# Mutating a nanobody against a probable cyclic nucleotide binding protein

The starting design is a 112-residue nanobody (VHH) that sits across strands and loops of a probable cyclic nucleotide binding protein from Zetaproteobacteria. All structures and outcomes here are computed, not measured. Numbering is sequential along each chain and follows no antibody scheme.

Target sequence: MTTDSDDNRLNRIWSRPFRKKVAWVEEATRLCLDHCLFEGIAERSVQHIVSHMHPRTYQRGEVIFEMAHAGASAMLILDGEVLIMADTVELTRLHHGDIFGEVSLATPLPRTAQAIASKDCRLVFFLRSDMDEWIERRPREASHFLINLSTMLAERLMERNLEVIETASPLDDS

Starting design: EVQLVESGGGLVQAGGSLRLSCVASGIISDENAMAWYRQPPGNERDWVATIVGSTLVYADSVKGRFTVSRDNAKNTLYLQMNSLEPEDTATYYCWDQYRNIWGQGTLVTVSS

Predicted starting complex, target first:
């Protein structure tokens, strides 16, 4: 009766979707096609890449990744809610269709926050090794994805710079 | 084999406080994600709080009243419960996510 481990729970859930043939692949593909990281990539290519990703579930309260640990994956949320936390401060909440941890696809930097499931979650993991294989096998497609990633990161950096300038400028009154 | 043992439960009046302890028989560190869950009588086990590193996360129902902490030197996880309400009546369990092990639980009863 009692599911005594997350590994047991995850294994059972994974077996069911795969045996019923690609239901989560269709869900994840639709979400990826609506996400800026996959903009300009053909639907069939997205479906192919998604089919190599790794579904996993998390129970409410479970830690998905920890601060300071080197990241090796990005995650797509199929269902649930994920809190991005630094100490006791909630940085953001992520929901259905959001992707997080994507910086790890470009570089093996330590995580800058904790990610915790605040509800039961179904996630799909895209590993850096999956990205590496994509680059090797289909470099033009993978380059388009990496350009999208670079654009997204650049926009975040610009937003952070503007926030700093606005906070400093109004307060200084020079 | 690492075991978790909860203690500190008991009967308390509404508005009162209790501190629960969960002692691990093996080493825990800041990198161990650990959590408290509770199971009210006749209901499903529900999440209370998670601690990982210096990050503390609480379910909405206990935020502001409960504080999770740990002492790695004593391999012990704590749950300080203040402003207790009858709805907090449950068996409280600690969980070590890394090892995927649960304690046997400690009963908290809050009377009105």
């Amino acid at each position: 009766m009692t599911t005594d481990s997350d590994d047991n729970r995850l294994n059972r859930i994974w077996s069911r979707p795969f045996r019923k043939k690609v239901a989560w692949v269709e869900e994840a593909t639709r979400l990826c096609l609506d996400h800026c990281l996959f903009e300009g990539i053909a639907e069939r290519s997205v479906q192919h890449i998604v089919s190599h990703m790794h579904p996993r579930t998390y129970q409410r309260g479970e830690v998905i990744f920890e601060m300071a640990h080197a990241g090796a994956s990005a995650m797509l949320i199929l269902d649930g809610e994920v809190l991005i936390m630094a100490d006791t401060v909630e940085l953001t909440r992520l929901h259905h269709g959001d992707i997080f941890g994507e910086v790890s696809l470009a570089t093996p930097l330590p995580r800058t926050a904790q990610a915790i499931a605040s509800k039961d979650c179904r996630l799909v993991f895209f590993l850096r090794s999956d990205m590496d294989e994509w680059i090797e096998r289909r470099p033009r497609e993978a380059s388009h994805f990496l350009i999208n990633l670079s654009t997204m990161l650049a926009e975040r950096l610009m937003e952070r710079n503007l926030e700093v300038i606005e906070t400093a400028s109004p307060l200084d009154d020079s | 084999e690492v075991q978790l043992v909860e203690s500190g439960g008991g009967l308390v009046q509404a508005g009162g406080s209790l501190r629960l302890s969960c002692v691990a028989s093996g080493i825990i560190s800041d990198e161990n994600a650990m959590a408290w869950y509770r199971q009210p009588p006749g209901n499903e086990r529900d999440w209370v709080a998670t601690i990982v590193g210096s990050t503390l996360v609480y379910a909405d129902s206990v935020k502001g009243r409960f504080t999770v902490s740990r002492d790695n030197a004593k391999n012990t996880l704590y749950l300080q419960m203040n402003s207790l309400e009858p709805e907090d009546t449950a068996t409280y369990y600690c969980w070590d996510q890394y090892r995927n092990i649960w304690g046997q639980g400690t009963l908290v009863t809050v009377s009105s």

The binder's framework meets target R60 through a salt bridge from D46, a backbone hydrogen bond from Y37 and packing from W47. Binder A33 (CDR1), V52 (CDR2) and Q97 (CDR3) gather around target V63, while binder T50 hydrogen-bonds to the backbone of target G61. Binder residues 54 to 57 extend the interface over target M85, D87, T88, Q114 and I116. Each step mutates the current lead, the best design so far.

## Step 1: Q to A at position 97

Q to A at position 97 is likely a large setback for predicted binding. In CDR3, Q97 rests against target E62 and V63 and hydrogen-bonds to the V63 backbone. With alanine, the binder cannot be placed reliably, plausibly because a methyl group can neither reach as far nor form a hydrogen bond. The starting design remains the current lead.

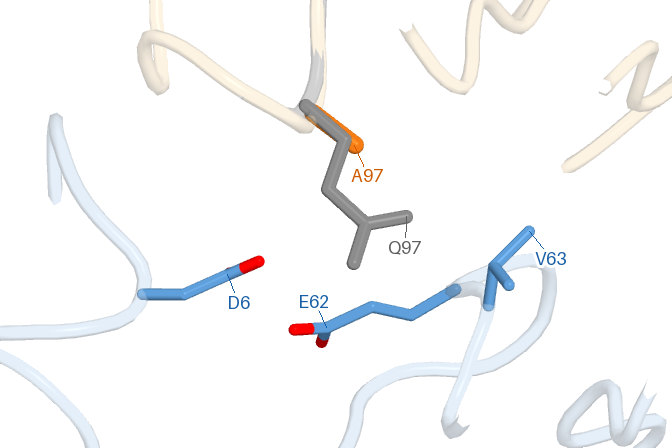
Q to A at position 97, overlaid on the earlier pose, with the old side chain gray, the new one orange and target D6, E62 and V63 blue. These views use one predicted model apiece and draw its polar contacts as dashes; some don't hold up in repeat predictions, and the text doesn't count them.

## Step 2: N to Q at position 100

Binding is modelled for N to Q at position 100, which is predicted to help. In CDR3, N100 has no consistent target contact, whereas Q100 grazes target E62. The extra methylene may bring the amide within reach of that carboxylate. This variant becomes the current lead.

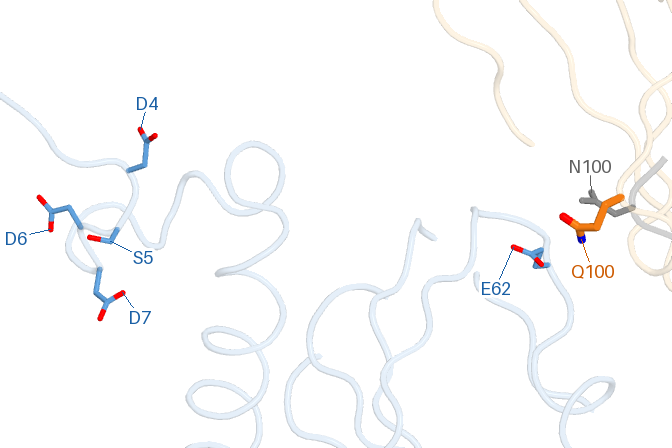
N to Q at position 100, with target E62 and D4 to D7.

## Step 3: E to D at position 31 and Q to N at position 100

In the prediction, E to D at position 31 with Q to N at position 100 appears to compromise binding severely. Both side chains shorten, and no dependable pose emerges. The second mutation removes the glutamine that grazed target E62, while E31, in CDR1, has no regular partner. These contacts do not explain so large a loss, and neither mutation is kept.

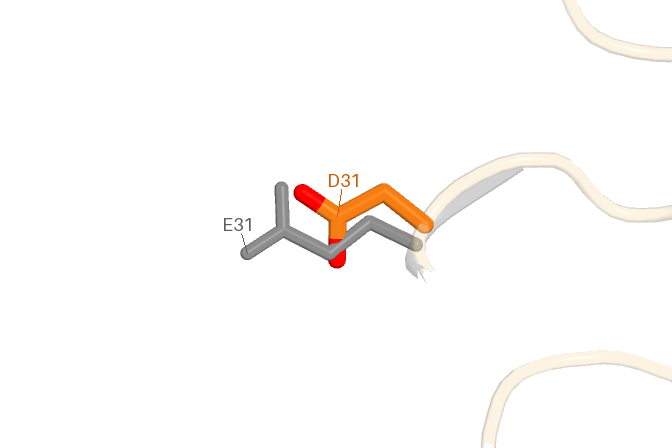
E to D at position 31, overlaid on the earlier pose, with no target residue near enough to draw.

## Step 4: Y to D at position 98

Y to D at position 98 is likely a major setback in the model and is discarded. Y98, in CDR3, makes no lasting target contact, yet the pose becomes uncertain with aspartate. The contacts offer no explanation, although added negative charge may suit this acidic part of the target poorly.

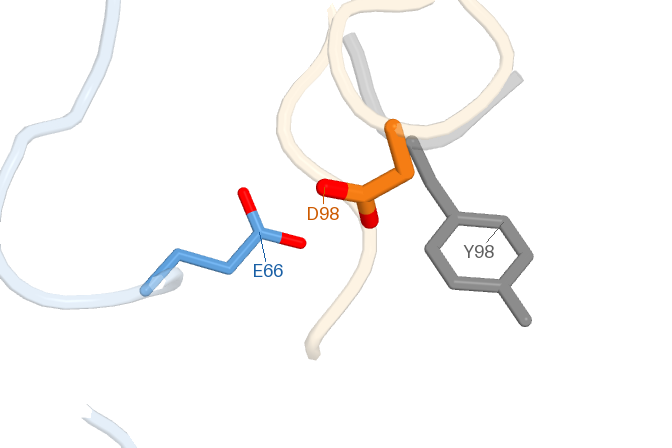
Y to D at position 98, overlaid on the earlier pose, with target E66.

## Step 5: A to L at position 33

Evaluated computationally, A to L at position 33 hurts binding badly. The methyl group of A33, in CDR1, lies against target V63, and the leucine variant has no reliable placement. Both residues are nonpolar, so lack of room is the probable cause. Alanine stays.

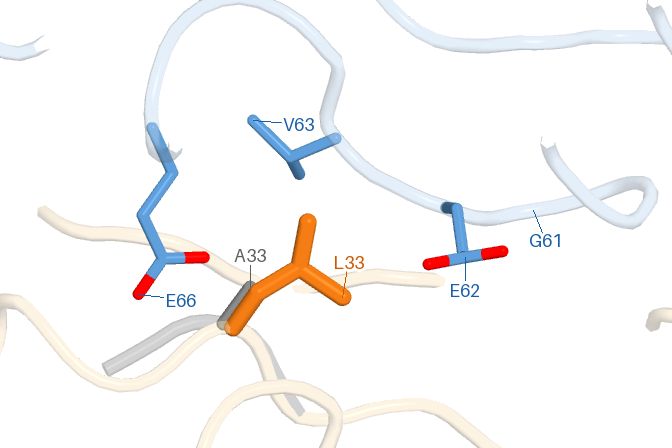
A to L at position 33, overlaid on the earlier pose, with target G61, E62, V63 and E66.

## Step 6: L to M at position 56 and Q to H at position 97

Per the calculation, L to M at position 56 with Q to H at position 97 appears to weaken binding sharply. In the current lead, binder L56 leans on target T88, and binder Q97 engages target E62 and V63. The variant cannot be positioned with confidence. A rigid imidazole may miss glutamine's backbone hydrogen bond, but the more flexible methionine could also contribute. Both are dropped.

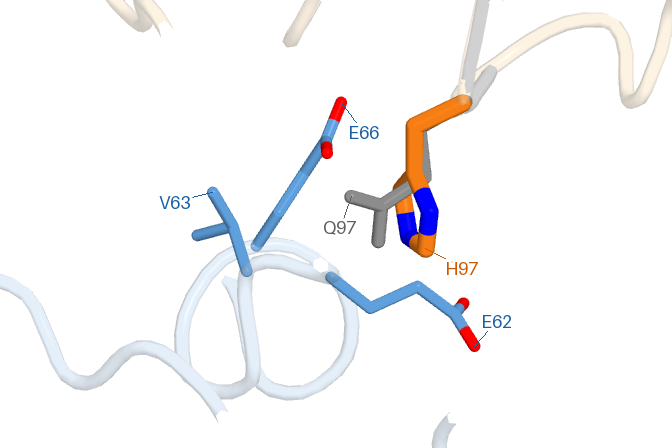
Q to H at position 97, overlaid on the earlier pose, with target E62, V63 and E66.

## Step 7: T to H at position 55 and V to W at position 57

T to H at position 55 with V to W at position 57 is likely a severe setback for modelled binding. In CDR2, T55 fits against target M85, D87 and Q114, and binder V57 against target M85 and I116. Replacing these compact residues with rings leaves the pose unresolved, perhaps through crowding against the strands. Their effects cannot be separated, and neither is retained.

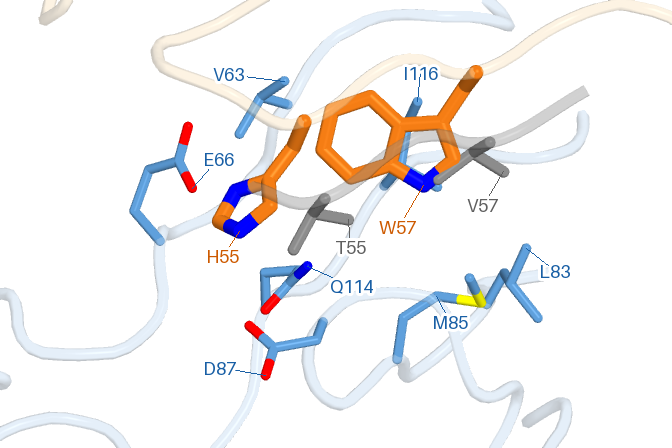
T to H at position 55 and V to W at position 57, with target residues including M85, D87, Q114 and I116.

## Step 8: A to K at position 33

Binding is computed for A to K at position 33, which hurts it greatly. A long, charged side chain replaces the methyl group on target V63, and no convincing complex results. Since leucine also fares poorly, size is a likelier common cause than charge. The current lead is unchanged.

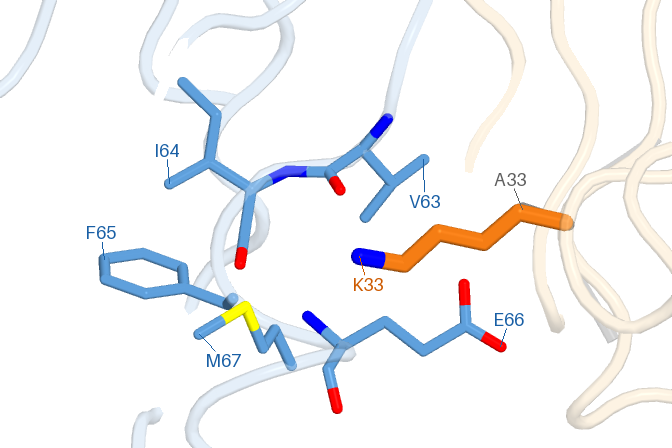
A to K at position 33, overlaid on the earlier pose, with target V63 to M67.

## Step 9: T to R at position 55

As modelled, T to R at position 55 appears to compromise binding heavily. Threonine sits against target M85, D87 and Q114. Arginine could in principle pair with D87, but the variant has no trustworthy pose, suggesting that fit matters more here than complementary charge. Threonine is retained.

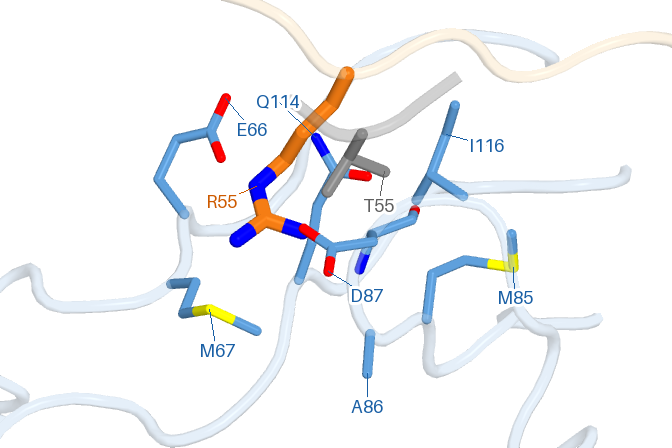
T to R at position 55, with target residues including E66, M85, D87 and Q114.

## Step 10: T to S at position 50

T to S at position 50 is predicted to be a large setback and is not adopted. T50, in CDR2, hydrogen-bonds to the backbone of target G61. Serine keeps the hydroxyl, yet the binder's placement becomes doubtful. Threonine's methyl group may orient that hydroxyl or support local packing.

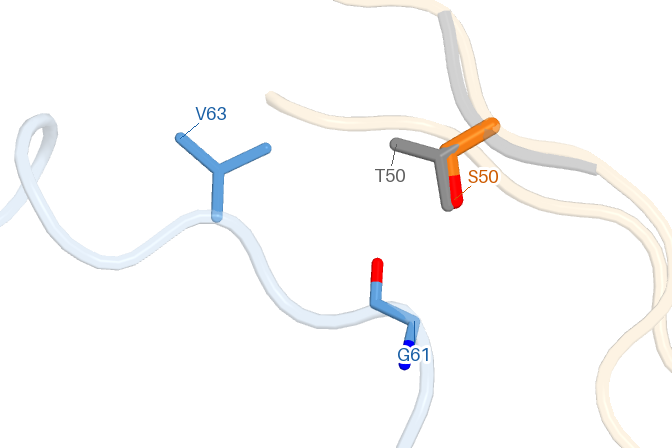
T to S at position 50, overlaid on the earlier pose, with target G61 and V63.

## Step 11: V to Y at position 52

Binding is evaluated for V to Y at position 52, which is expected to help. In CDR2, valine contacts target V63 and Q114, and tyrosine keeps both while adding target F65. Binder A33 now meets F65 as well. The aromatic ring probably covers this largely hydrophobic patch more fully. The new current lead carries Y52 and Q100.

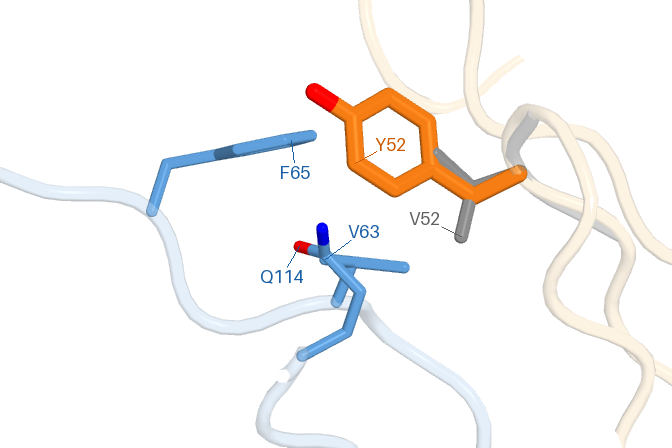
V to Y at position 52, with target V63, F65 and Q114.

## Step 12: A to L at position 33 and L to I at position 56

In the model, A to L at position 33 with L to I at position 56 appears to damage binding severely. Beforehand, binder A33 touches target V63 and F65, and binder L56 touches target T88. Afterwards, the pose is indeterminate. Leucine at 33 was costly alone in step 5 and may account for the loss, leaving isoleucine's effect unknown. Neither is carried forward.

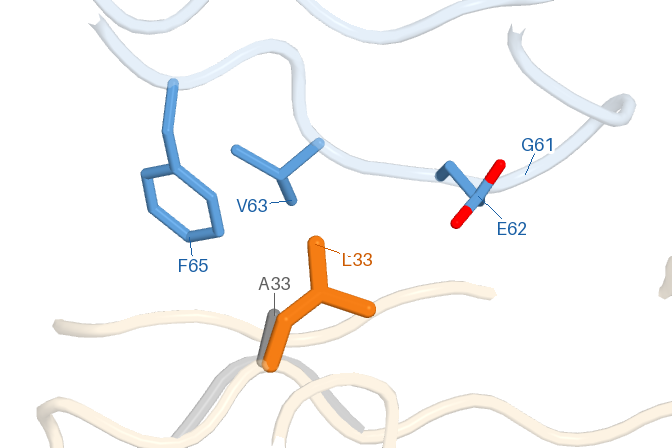
A to L at position 33, overlaid on the earlier pose, with target G61, E62, V63 and F65.

## Step 13: S to A at position 54 and T to Q at position 55

S to A at position 54 with T to Q at position 55 is likely a major setback for computed binding. Alanine lacks the hydroxyl with which S54 bonds to target D87, and glutamine puts a longer chain where threonine meets target M85, D87 and Q114. Either CDR2 change could explain why no reliable pose remains, and both are discarded.

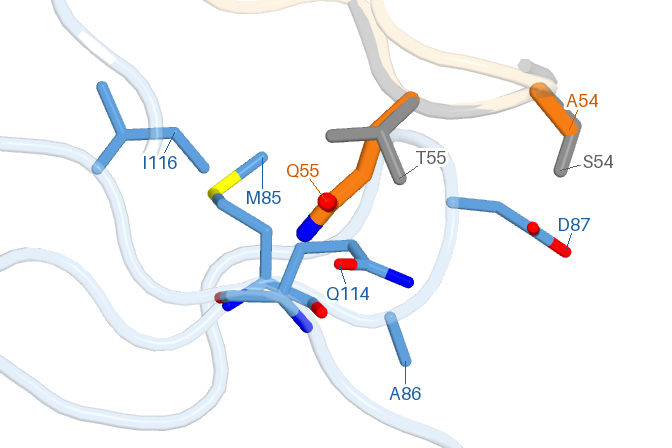
S to A at position 54 and T to Q at position 55, overlaid on the earlier pose, with target residues including M85, D87 and Q114.

## Step 14: Y to N at position 98

When binding is modelled, Y to N at position 98 hurts it greatly. Binder Y98 still has no persistent target contact, yet asparagine leaves the complex ill-defined. Because asparagine is neutral, charge cannot explain both losses at this position. The ring may instead support the shape of CDR3, and tyrosine stays.

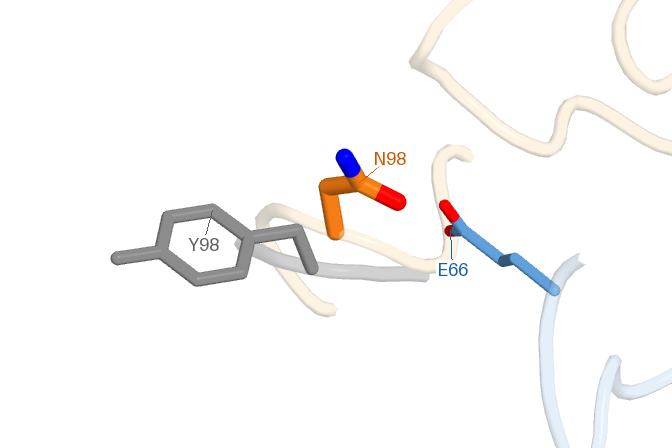
Y to N at position 98, with target E66.

## Step 15: L to G at position 56

Per the prediction, L to G at position 56 appears to weaken binding sharply and is not kept. Glycine loses leucine's contact with target T88. Binder T55 shifts onto T88 and leaves target M85 and Q114, while binder S54 loses its hydrogen bond to target D87. Glycine's flexibility may let this whole stretch of CDR2 slip.

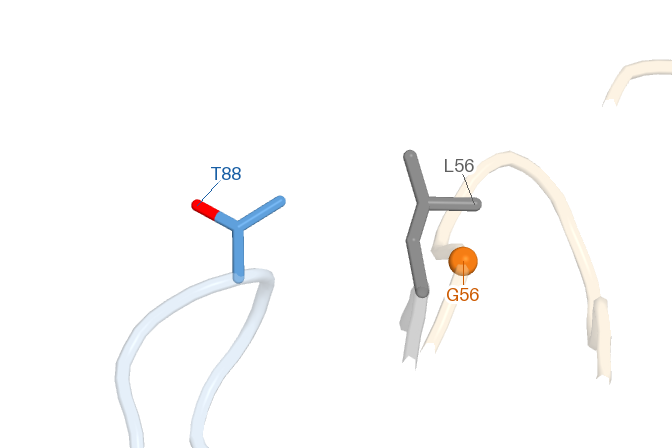
L to G at position 56, with target T88.

## Step 16: S to R at position 54 and Q to K at position 100

S to R at position 54 with Q to K at position 100 is likely an improvement in predicted binding. R54 replaces serine's hydrogen bond to target D87 with packing and a salt bridge. K100 turns a glancing contact with target E62 into a salt bridge. Both place positive charge beside a carboxylate, a plausible source of the gain, though their shares are unknown. Both join the current lead.

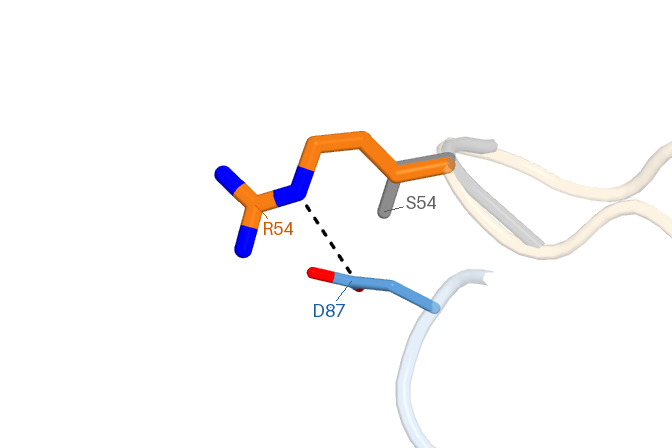
S to R at position 54, with target D87.

## Step 17: Q to A at position 97

Binding is recomputed for Q to A at position 97, which hurts it badly in this background too. Without the glutamine that lies on target E62 and V63 and bonds to the V63 backbone, the pose is again uncertain. The added tyrosine and salt bridges apparently cannot compensate, and Q97 remains.

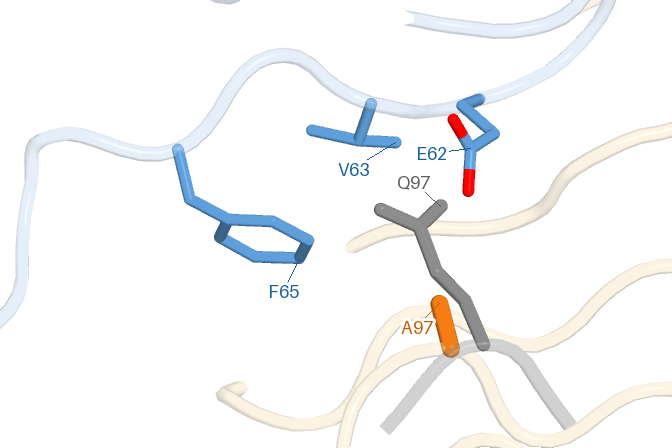
Q to A at position 97, with target E62, V63 and F65.

## Step 18: W to G at position 95

As computed, W to G at position 95 appears to compromise binding, though less severely than the other setbacks. In the current lead, W95 of CDR3 only brushes target E62, and glycine instead makes marginal contact with target W14. Such light contacts explain little, so the indole may mainly support the binder's own structure. Tryptophan is kept.

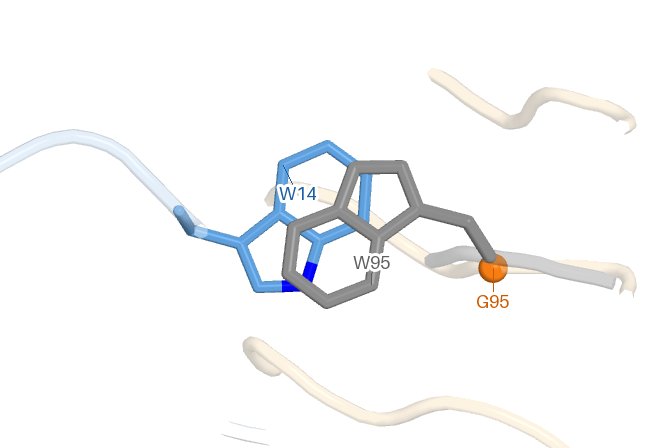
W to G at position 95, with target W14 and the earlier binder overlaid on the new pose.

## The final design

The best design comes from step 16 and is predicted to bind far better than the start. It carries V to Y at position 52, S to R at position 54 and N to K at position 100.

Final design: EVQLVESGGGLVQAGGSLRLSCVASGIISDENAMAWYRQPPGNERDWVATIYGRTLVYADSVKGRFTVSRDNAKNTLYLQMNSLEPEDTATYYCWDQYRKIWGQGTLVTVSS

Its interface is modelled with confidence. The framework still holds target R60, and binder D60 forms a salt bridge with target R93, although binder K63 places a like charge near that arginine.

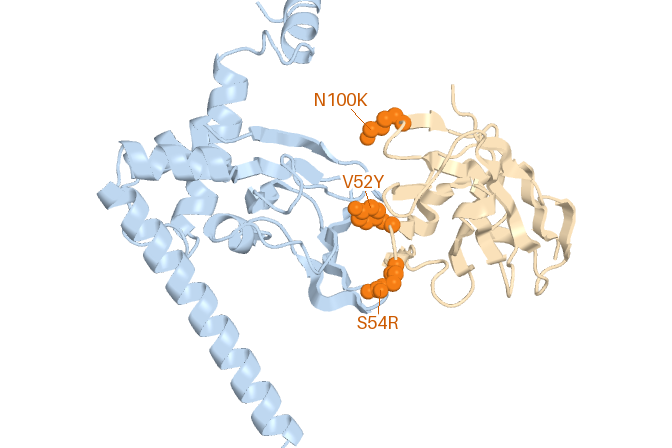
The final complex, with the target pale blue, the binder pale orange and the changed side chains at positions 52, 54 and 100 as orange spheres.

## What this target wants from a binder

The predictions favor a close fit around target V63 and F65, using a small alanine at binder position 33, an aromatic tyrosine at 52 and a glutamine at 97 that reaches the target backbone. They also favor threonine at 50 against target G61. Binder Y37, D46 and W47 engage target R60, although alternatives there are untested.

Along target M85, Q114 and I116, the favored design keeps compact, branched residues at binder positions 55 and 57, with leucine at 56 resting on target T88. Long, positive side chains at 54 and 100, tested as a pair, suit target D87 and E62.

The predictions disfavor larger residues at binder positions 33 and 55, serine at 50, alanine at 97 and glycine at 56. They also argue against trading the aromatic residues at 95 and 98 for small ones, even though those rings make little or no contact with the target in the final design.